# Shaping a nanobody against a DUF2922 protein

The surface covered by the binder was a largely hydrophobic patch of helix, strand and loop on a DUF2922 domain-containing protein from Lacticaseibacillus nasuensis. The binder was a 122-residue nanobody, whose three variable loops are called CDR1, CDR2 and CDR3.

Target sequence: MQTLQLIFTDTNGGRRVLSLARAEAPDADVIRQAMQAIADTKLFKKDDNVIYATPVAANGVVTETHALYLA

Starting nanobody: QVQLVESGGGLVQAGASLRLSCAASGSLFNSPFYLIGWYRQAPGKQRELVAAIIGADGRINYADSVKGRFTISRDRAKNMVYLQMNSLKPEDTAVYYCNFRYLDRTLFSSSWGQGTQVTVSS

A model of the two together, with the target as the first chain:
């Protein structure tokens, strides 16, 4: 199980992350197309700042827990 | 192949309300990523996005021309998307389309409905 992090730059140059829980990692080109589709809407904005304006990267994140003590 | 069917359009007077529905086949809301949009197209004009939901974080936004009057929503159990349109104006006259974009392992797919006509008379 992994979290897919889609990283954008907003129109003010700020970093914005859209997380997909329990996502399989699709092909990079498919992820890029999905991110571009969000960016093309220009609808997701706060005031005049488009939050998901420019795709930057996509990461697959896996968290591992190693038990060190169990009561 | 996902099928989308819009309904709920009609002829109303200015100031009235309508609720559009979009029925989706399958379990699209179980996808980890989807983008739902309501678009409209008036005669002789380009299709415009008026409301959208990002499924990943549930973020909703609206075009300025409909903000405060339209509300997009979804019912995951029924595979339904709705557009509640209040305080309708003649400028809202258009064919309204729902659009569903979703992530498959190998494809980013897009499906459109057939459209439903909304006509607002003054």
């Amino acid at each position: 199980m992994q979290t897919l992090q889609l990283i954008f730059t907003d129109t003010n140059g700020g970093r914005r992350v859209l997380s997909l829980a329990r996502a399989e990692a699709p092909d990079a080109d498919v992820i890029r197309q999905a991110m571009q589709a969000i960016a093309d809407t220009k609808l997701f904005k706060k005031d005049d700042n488009v939050i998901y304006a420019t795709p930057v990267a996509a990461n697959g994140v896996v968290t591992e827990t190693h038990a060190l003590y169990l009561a | 192949q996902v099928q989308l069917v819009e309904s709920g359009g009609g002829l109303v007077q200015a100031g009235a309300s309508l609720r559009l529905s979009c029925a989706a086949s399958g379990s699209l809301f179980n996808s980890p990523f989807y983008l739902i949009g309501w678009y409209r197209q008036a005669p002789g004009k380009q299709r415009e996005l008026v409301a959208a939901i990002i499924g990943a974080d549930g973020r909703i936004n609206y075009a300025d021309s409909v903000k405060g009057r339209f509300t997009i929503s979804r019912d995951r159990a029924k595979n339904m998307v709705y557009l509640q349109m209040n305080s309708l104006k003649p400028e809202d006259t258009a064919v309204y389309y729902c659009n569903f974009r979703y992530l498959d392992r190998t494809l980013f797919s897009s499906s459109w409905g057939q459209g439903t006509q909304v006509t607002v008379s003054s």

All structures and effects on binding were computed, not measured. Numbering ran sequentially along each chain rather than by an antibody scheme. Each round edited the nanobody that was the running best, beginning with a design that had no reliable placement on the target.

## Round 1

Ile54 in CDR2, which had no assignable contacts, was changed to Leu. The mutant was predicted to bind about as well as the running best and was not kept. It too lacked a dependable pose, so the comparison said little about this position.

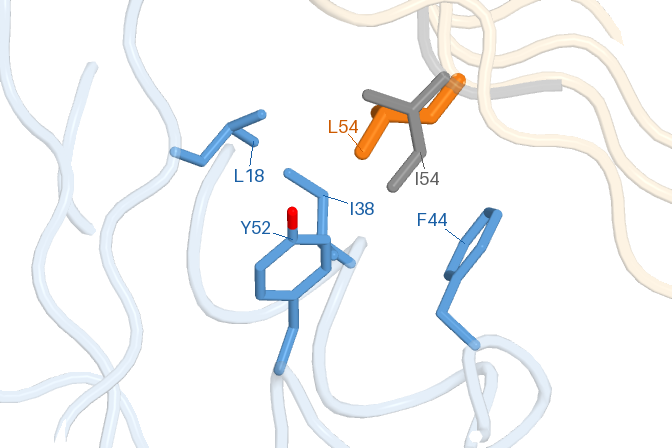
Ile54 to Leu near target Leu18, Ile38, Phe44 and Tyr52, with the old side chain gray, the new one orange and target residues blue. Throughout, dashed lines are the polar contacts of just the one model drawn; the discussion ignores those that don't recur across predictions.

## Round 2

Ala52 in CDR2, also without known partners, was enlarged to Leu. The edit was computed to be roughly affinity-neutral and was set aside. The extra hydrophobic bulk left the nanobody's placement unresolved.

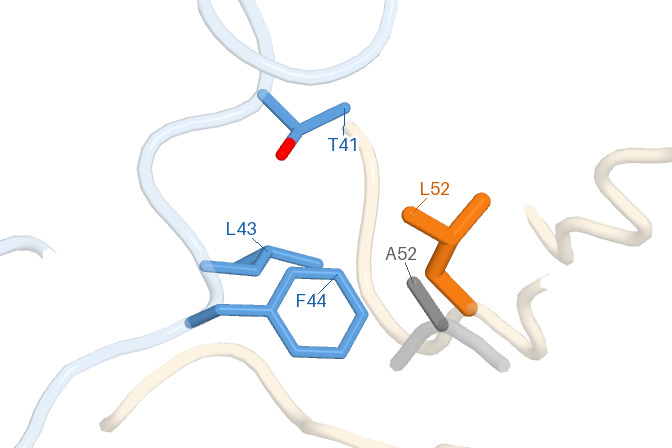
Ala52 to Leu beside target Thr41, Leu43 and Phe44.

## Round 3

Arg59 in CDR2, again with no established contacts, was changed to Ser. The variant was a keeper, predicted to bind better, and became the running best. A credible pose emerged, with Ser59 against target Phe44. Removing a long, charged side chain may have let CDR2 settle onto this nonpolar surface.

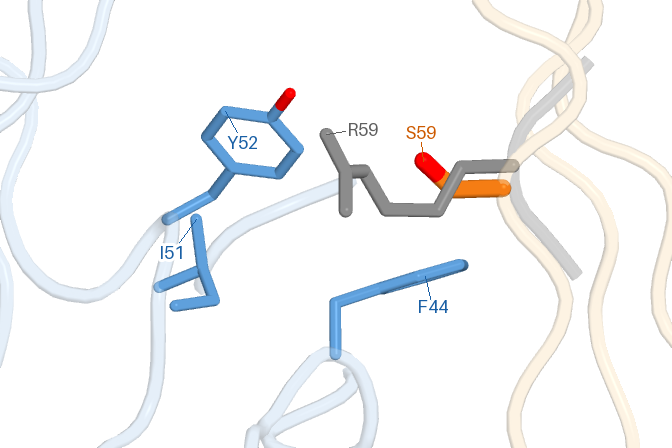
Arg59 to Ser with target Phe44, Ile51 and Tyr52.

## Round 4

Asn61 in CDR2, which rested against target Leu43 and Phe44, was changed to Leu. This edit strongly disfavored predicted binding and was rejected. The model no longer placed the nanobody reliably. Although Leu is close to Asn in size, it cannot hydrogen-bond through its side chain, an ability that may have mattered beside this target loop.

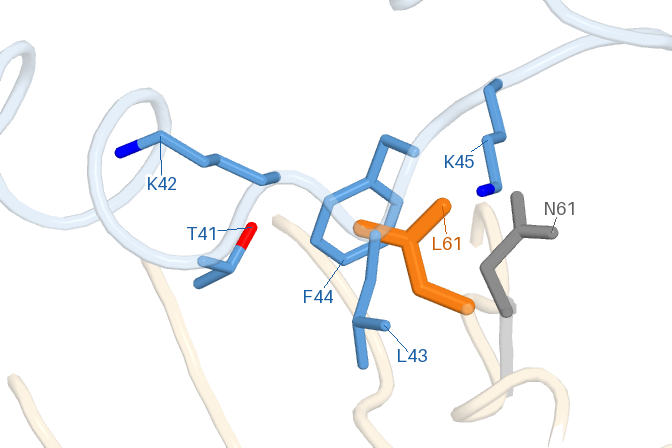
Asn61 to Leu, overlaid on the earlier design's pose, with target Leu43, Phe44 and Lys45.

## Round 5

Arg101 in CDR3, which only grazed target Ala37, was changed to Asp. Against the running best, the variant ranked far lower for predicted binding and was discarded. No trustworthy pose remained. So faint a contact could hardly explain this; perhaps a negative charge was unwelcome near the target helix or disturbed CDR3.

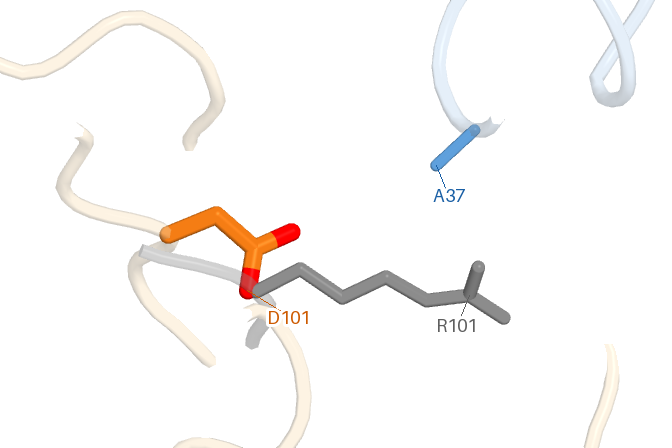
Arg101 to Asp near target Ala37.

## Round 6

Leu35 in CDR1, nestled against target Ala37, Ile38 and Phe44, was changed to Ile. The mutant was expected to bind less avidly, so Leu stayed. Ile35 retained both helix contacts but lost Phe44. Ile branches closer to the backbone, which probably left it unable to bridge the target's helix and loop.

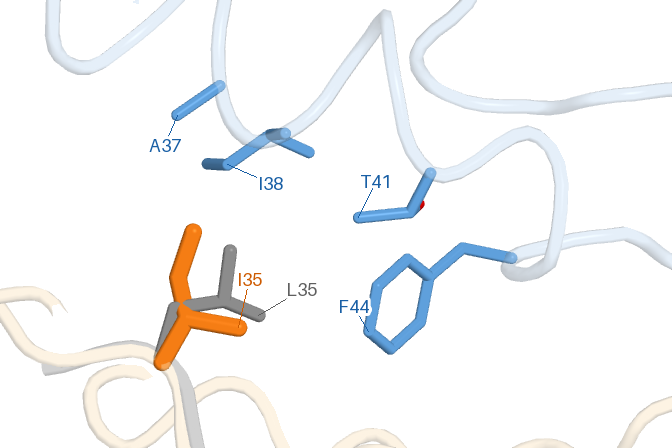
Leu35 to Ile with target Ala37, Ile38, Thr41 and Phe44.

## Round 7

Asn61, lying on target Leu43 and Phe44, was changed to Met. The edit was computed to be sharply affinity-reducing and was not adopted. The pose again became uncertain. A flexible side chain fared no better than Leu, suggesting that the site needed more than adaptable hydrophobic packing.

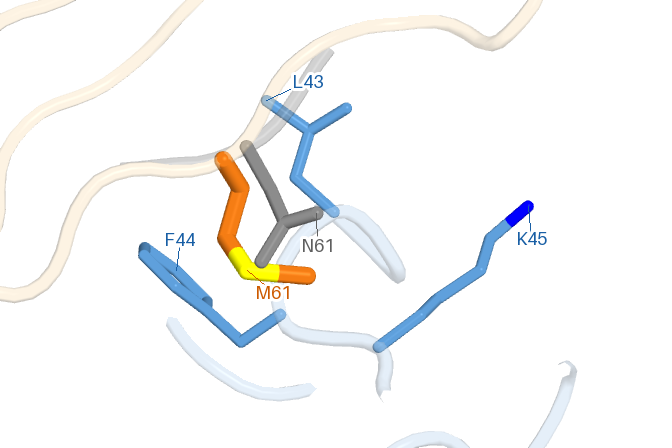
Asn61 to Met beside target Leu43, Phe44 and Lys45.

## Round 8

Two edits came together: Phe33 to Leu in CDR1 and Ser59 to Thr in CDR2. Phe33 had packed among target Leu6, Leu20, Ala34 and Ile38, and Ser59 against target Phe44. The variant was dropped, with weaker predicted binding. It had no well-defined pose. Either the missing ring or the added methyl group could have been responsible, and this round could not separate them.

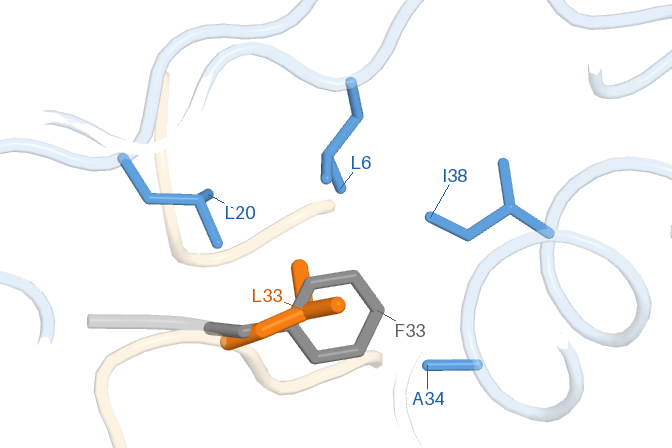
Phe33 to Leu among target Leu6, Leu20, Ala34 and Ile38.

## Round 9

Asn61, still contacting target Leu43 and Phe44, was changed to Ile. The edit heavily disfavored binding in the model and was rejected. Once more the nanobody lacked a firm placement. Leu, Met and Ile differ in shape, so their shared lack of a polar amide seemed the likeliest cause.

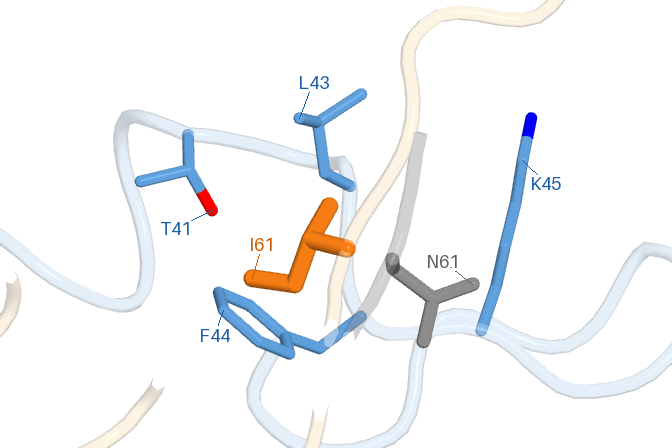
Asn61 to Ile, overlaid on the earlier design's pose, with target Leu43, Phe44 and Lys45.

## Round 10

Ile54, by now seated among target Leu18, Ile38, Phe44 and Tyr52, was changed to Tyr. The variant ranked far below the running best for predicted binding, and Ile was retained. No reliable pose survived. A rigid ring tipped with a hydroxyl was probably too large for this mostly nonpolar cluster.

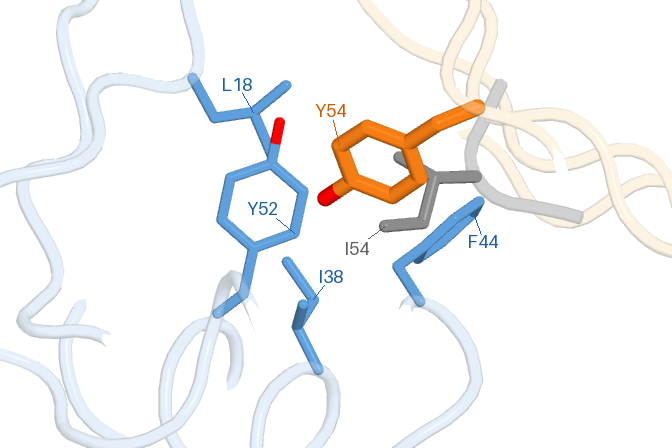
Ile54 to Tyr among target Leu18, Ile38, Phe44 and Tyr52.

## Round 11

Thr106 in CDR3, which brushed target Val30, was changed to Gly. The mutant was predicted to bind more avidly and became the running best. Gly106 lightly touched target Pro26 and Val30, while the binder's Ser59 lost its contact with target Phe44. These contacts did not explain the gain. Removing a branch next to the backbone may have allowed CDR3 a more comfortable bend.

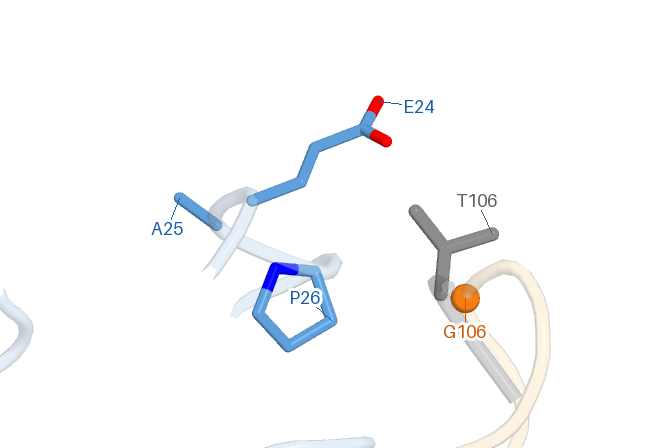
Thr106 to Gly near target Glu24, Ala25 and Pro26.

## Round 12

CDR3 received two edits, Arg101 to Asn and Gly106 to Asn. Arg101 had skimmed target Ala37, and Gly106 target Pro26 and Val30. The pair was computed to be affinity-enhancing, and both edits were carried forward.

Asn101 made no persistent target contact. Asn106 packed against target Pro26 and Asp27 and formed hydrogen bonds to Asp27, including to its backbone, and the binder's Ser59 regained target Phe44. An amide that both donates and accepts hydrogen bonds plausibly suited this polar spot, although neither edit was tested alone.

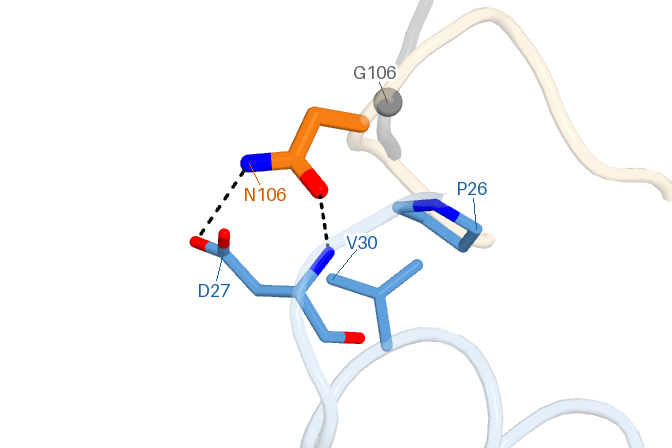
Gly106 to Asn with target Pro26, Asp27 and Val30.

## Round 13

In CDR2, Ile54 was changed to Trp and Asn61 to Phe. Ile54 had contacted target Leu18, Ile38, Phe44 and Tyr52. Asn61 had lain on target Leu43 and Phe44 and, in this running best, hydrogen-bonded to the backbone of target Lys45. The variant was dropped, with far worse predicted binding. Its placement was unresolved. Crowding at position 54 and loss of the hydrogen bond at 61 both fitted earlier rounds, but their shares were unknown.

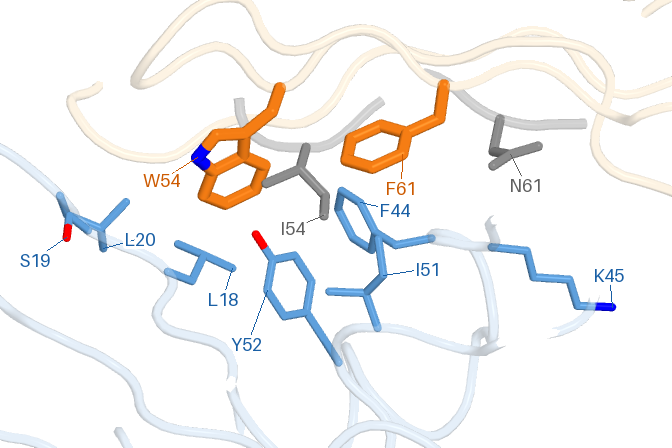
Ile54 to Trp and Asn61 to Phe with target Leu18, Phe44, Lys45 and Tyr52.

## Round 14

Ile54 to Leu was combined with Arg105 to Gly in CDR3. Ile54 had sat among target Leu18, Ile38, Phe44 and Tyr52, whereas Arg105 had only grazed target Pro26. Together the edits disfavored predicted binding, and neither was kept. Both new residues retained the old partners, but the binder's Phe33 lost target Leu6. A small shift in seating may have spread to CDR1, though either edit could have caused it.

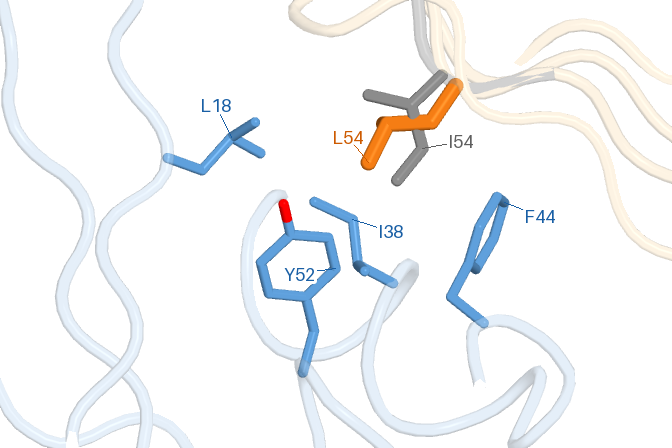
Ile54 to Leu among target Leu18, Ile38, Phe44 and Tyr52.

## Round 15

Asn106, which lay against target Pro26 and hydrogen-bonded to target Asp27, was changed to Tyr. The variant ranked below the running best for predicted binding and was discarded. Tyr106 merely brushed target Val30, the hydrogen bonds vanished, and the binder's Phe33 again lost target Leu6. The long aromatic side chain probably could not offer a polar group where the compact amide had.

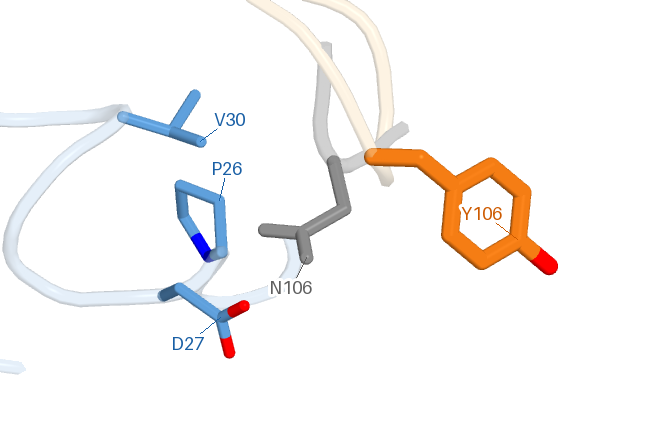
Asn106 to Tyr with target Pro26, Asp27 and Val30.

## Round 16

Phe33, packed among target Leu6, Leu20, Ala34 and Ile38, was changed to Leu, this time alone. The mutant was expected to bind less avidly, so Phe stayed. Leu33 reached only target Leu20, and the binder's Ile54 lost target Ile38. The larger ring apparently spanned the space between the target's strands and helix, perhaps steadying CDR2 as well.

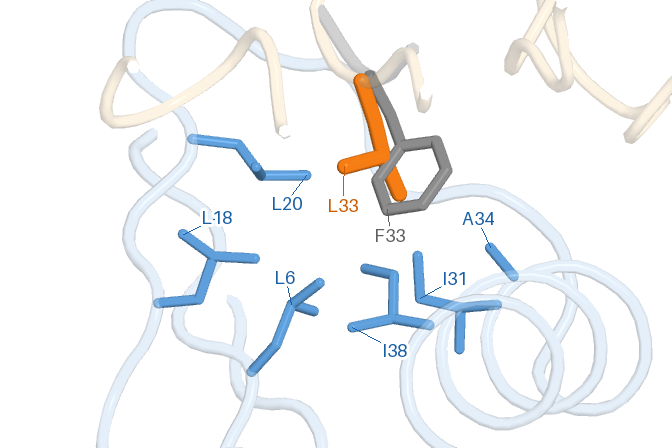
Phe33 to Leu with target Leu6, Leu20, Ala34 and Ile38.

## Round 17

Arg105, in faint contact with target Pro26, was changed to Gly alone. The edit was computed to be about affinity-neutral, and the running best stood. Gly105 kept the same light touch, so the Arg side chain seemed dispensable. This pointed to Ile54 to Leu, alone or in combination, as the liability in round 14. Its apparent neutrality in round 1 had been judged without a settled pose.

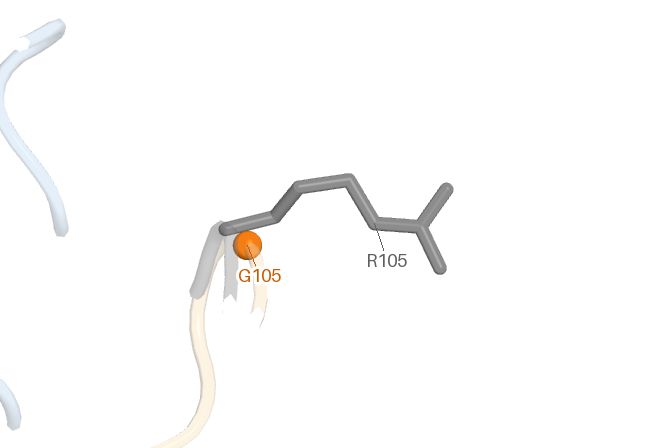
Arg105 to Gly, with no target residue close enough to be drawn.

## What the target wanted

The best design came from round 12 and differed from the start by Arg59 to Ser, Arg101 to Asn and Thr106 to Asn. Its predicted binding was far better than the starting nanobody's, although the modelled interface was only moderately confident.

Final nanobody: QVQLVESGGGLVQAGASLRLSCAASGSLFNSPFYLIGWYRQAPGKQRELVAAIIGADGSINYADSVKGRFTISRDRAKNMVYLQMNSLKPEDTAVYYCNFNYLDRNLFSSSWGQGTQVTVSS

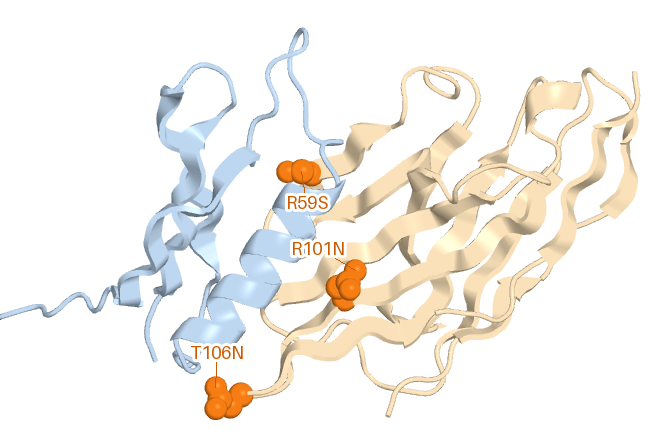
The whole final complex, with the target pale blue, the binder pale orange and side chains that differ from the start as orange spheres.

The predictions favored a closely fitted hydrophobic center. The binder needed an aromatic Phe33 between the target's strands and helix, Leu35 reaching from that helix to target Phe44, and Ile54 in the cluster around target Leu18 and Tyr52. Binder Leu49, Leu103 and Phe108 added packing but were never varied.

Around this center, the predictions favored small polar binder residues: Ser59 beside target Phe44, Asn61 bonded to the backbone of target Lys45, and Asn106 bonded to target Asp27. Position 105 accepted Gly, and position 101 accepted Asn without a steady contact.

The changes to avoid, by the same predictions, were shrinking the binder's Phe33, altering the branching at 35 and probably at 54, placing Asp at 101, and putting aromatic bulk at 54 or 106. Above all, they argued against a hydrophobic residue at 61, even though its target neighbors were themselves hydrophobic.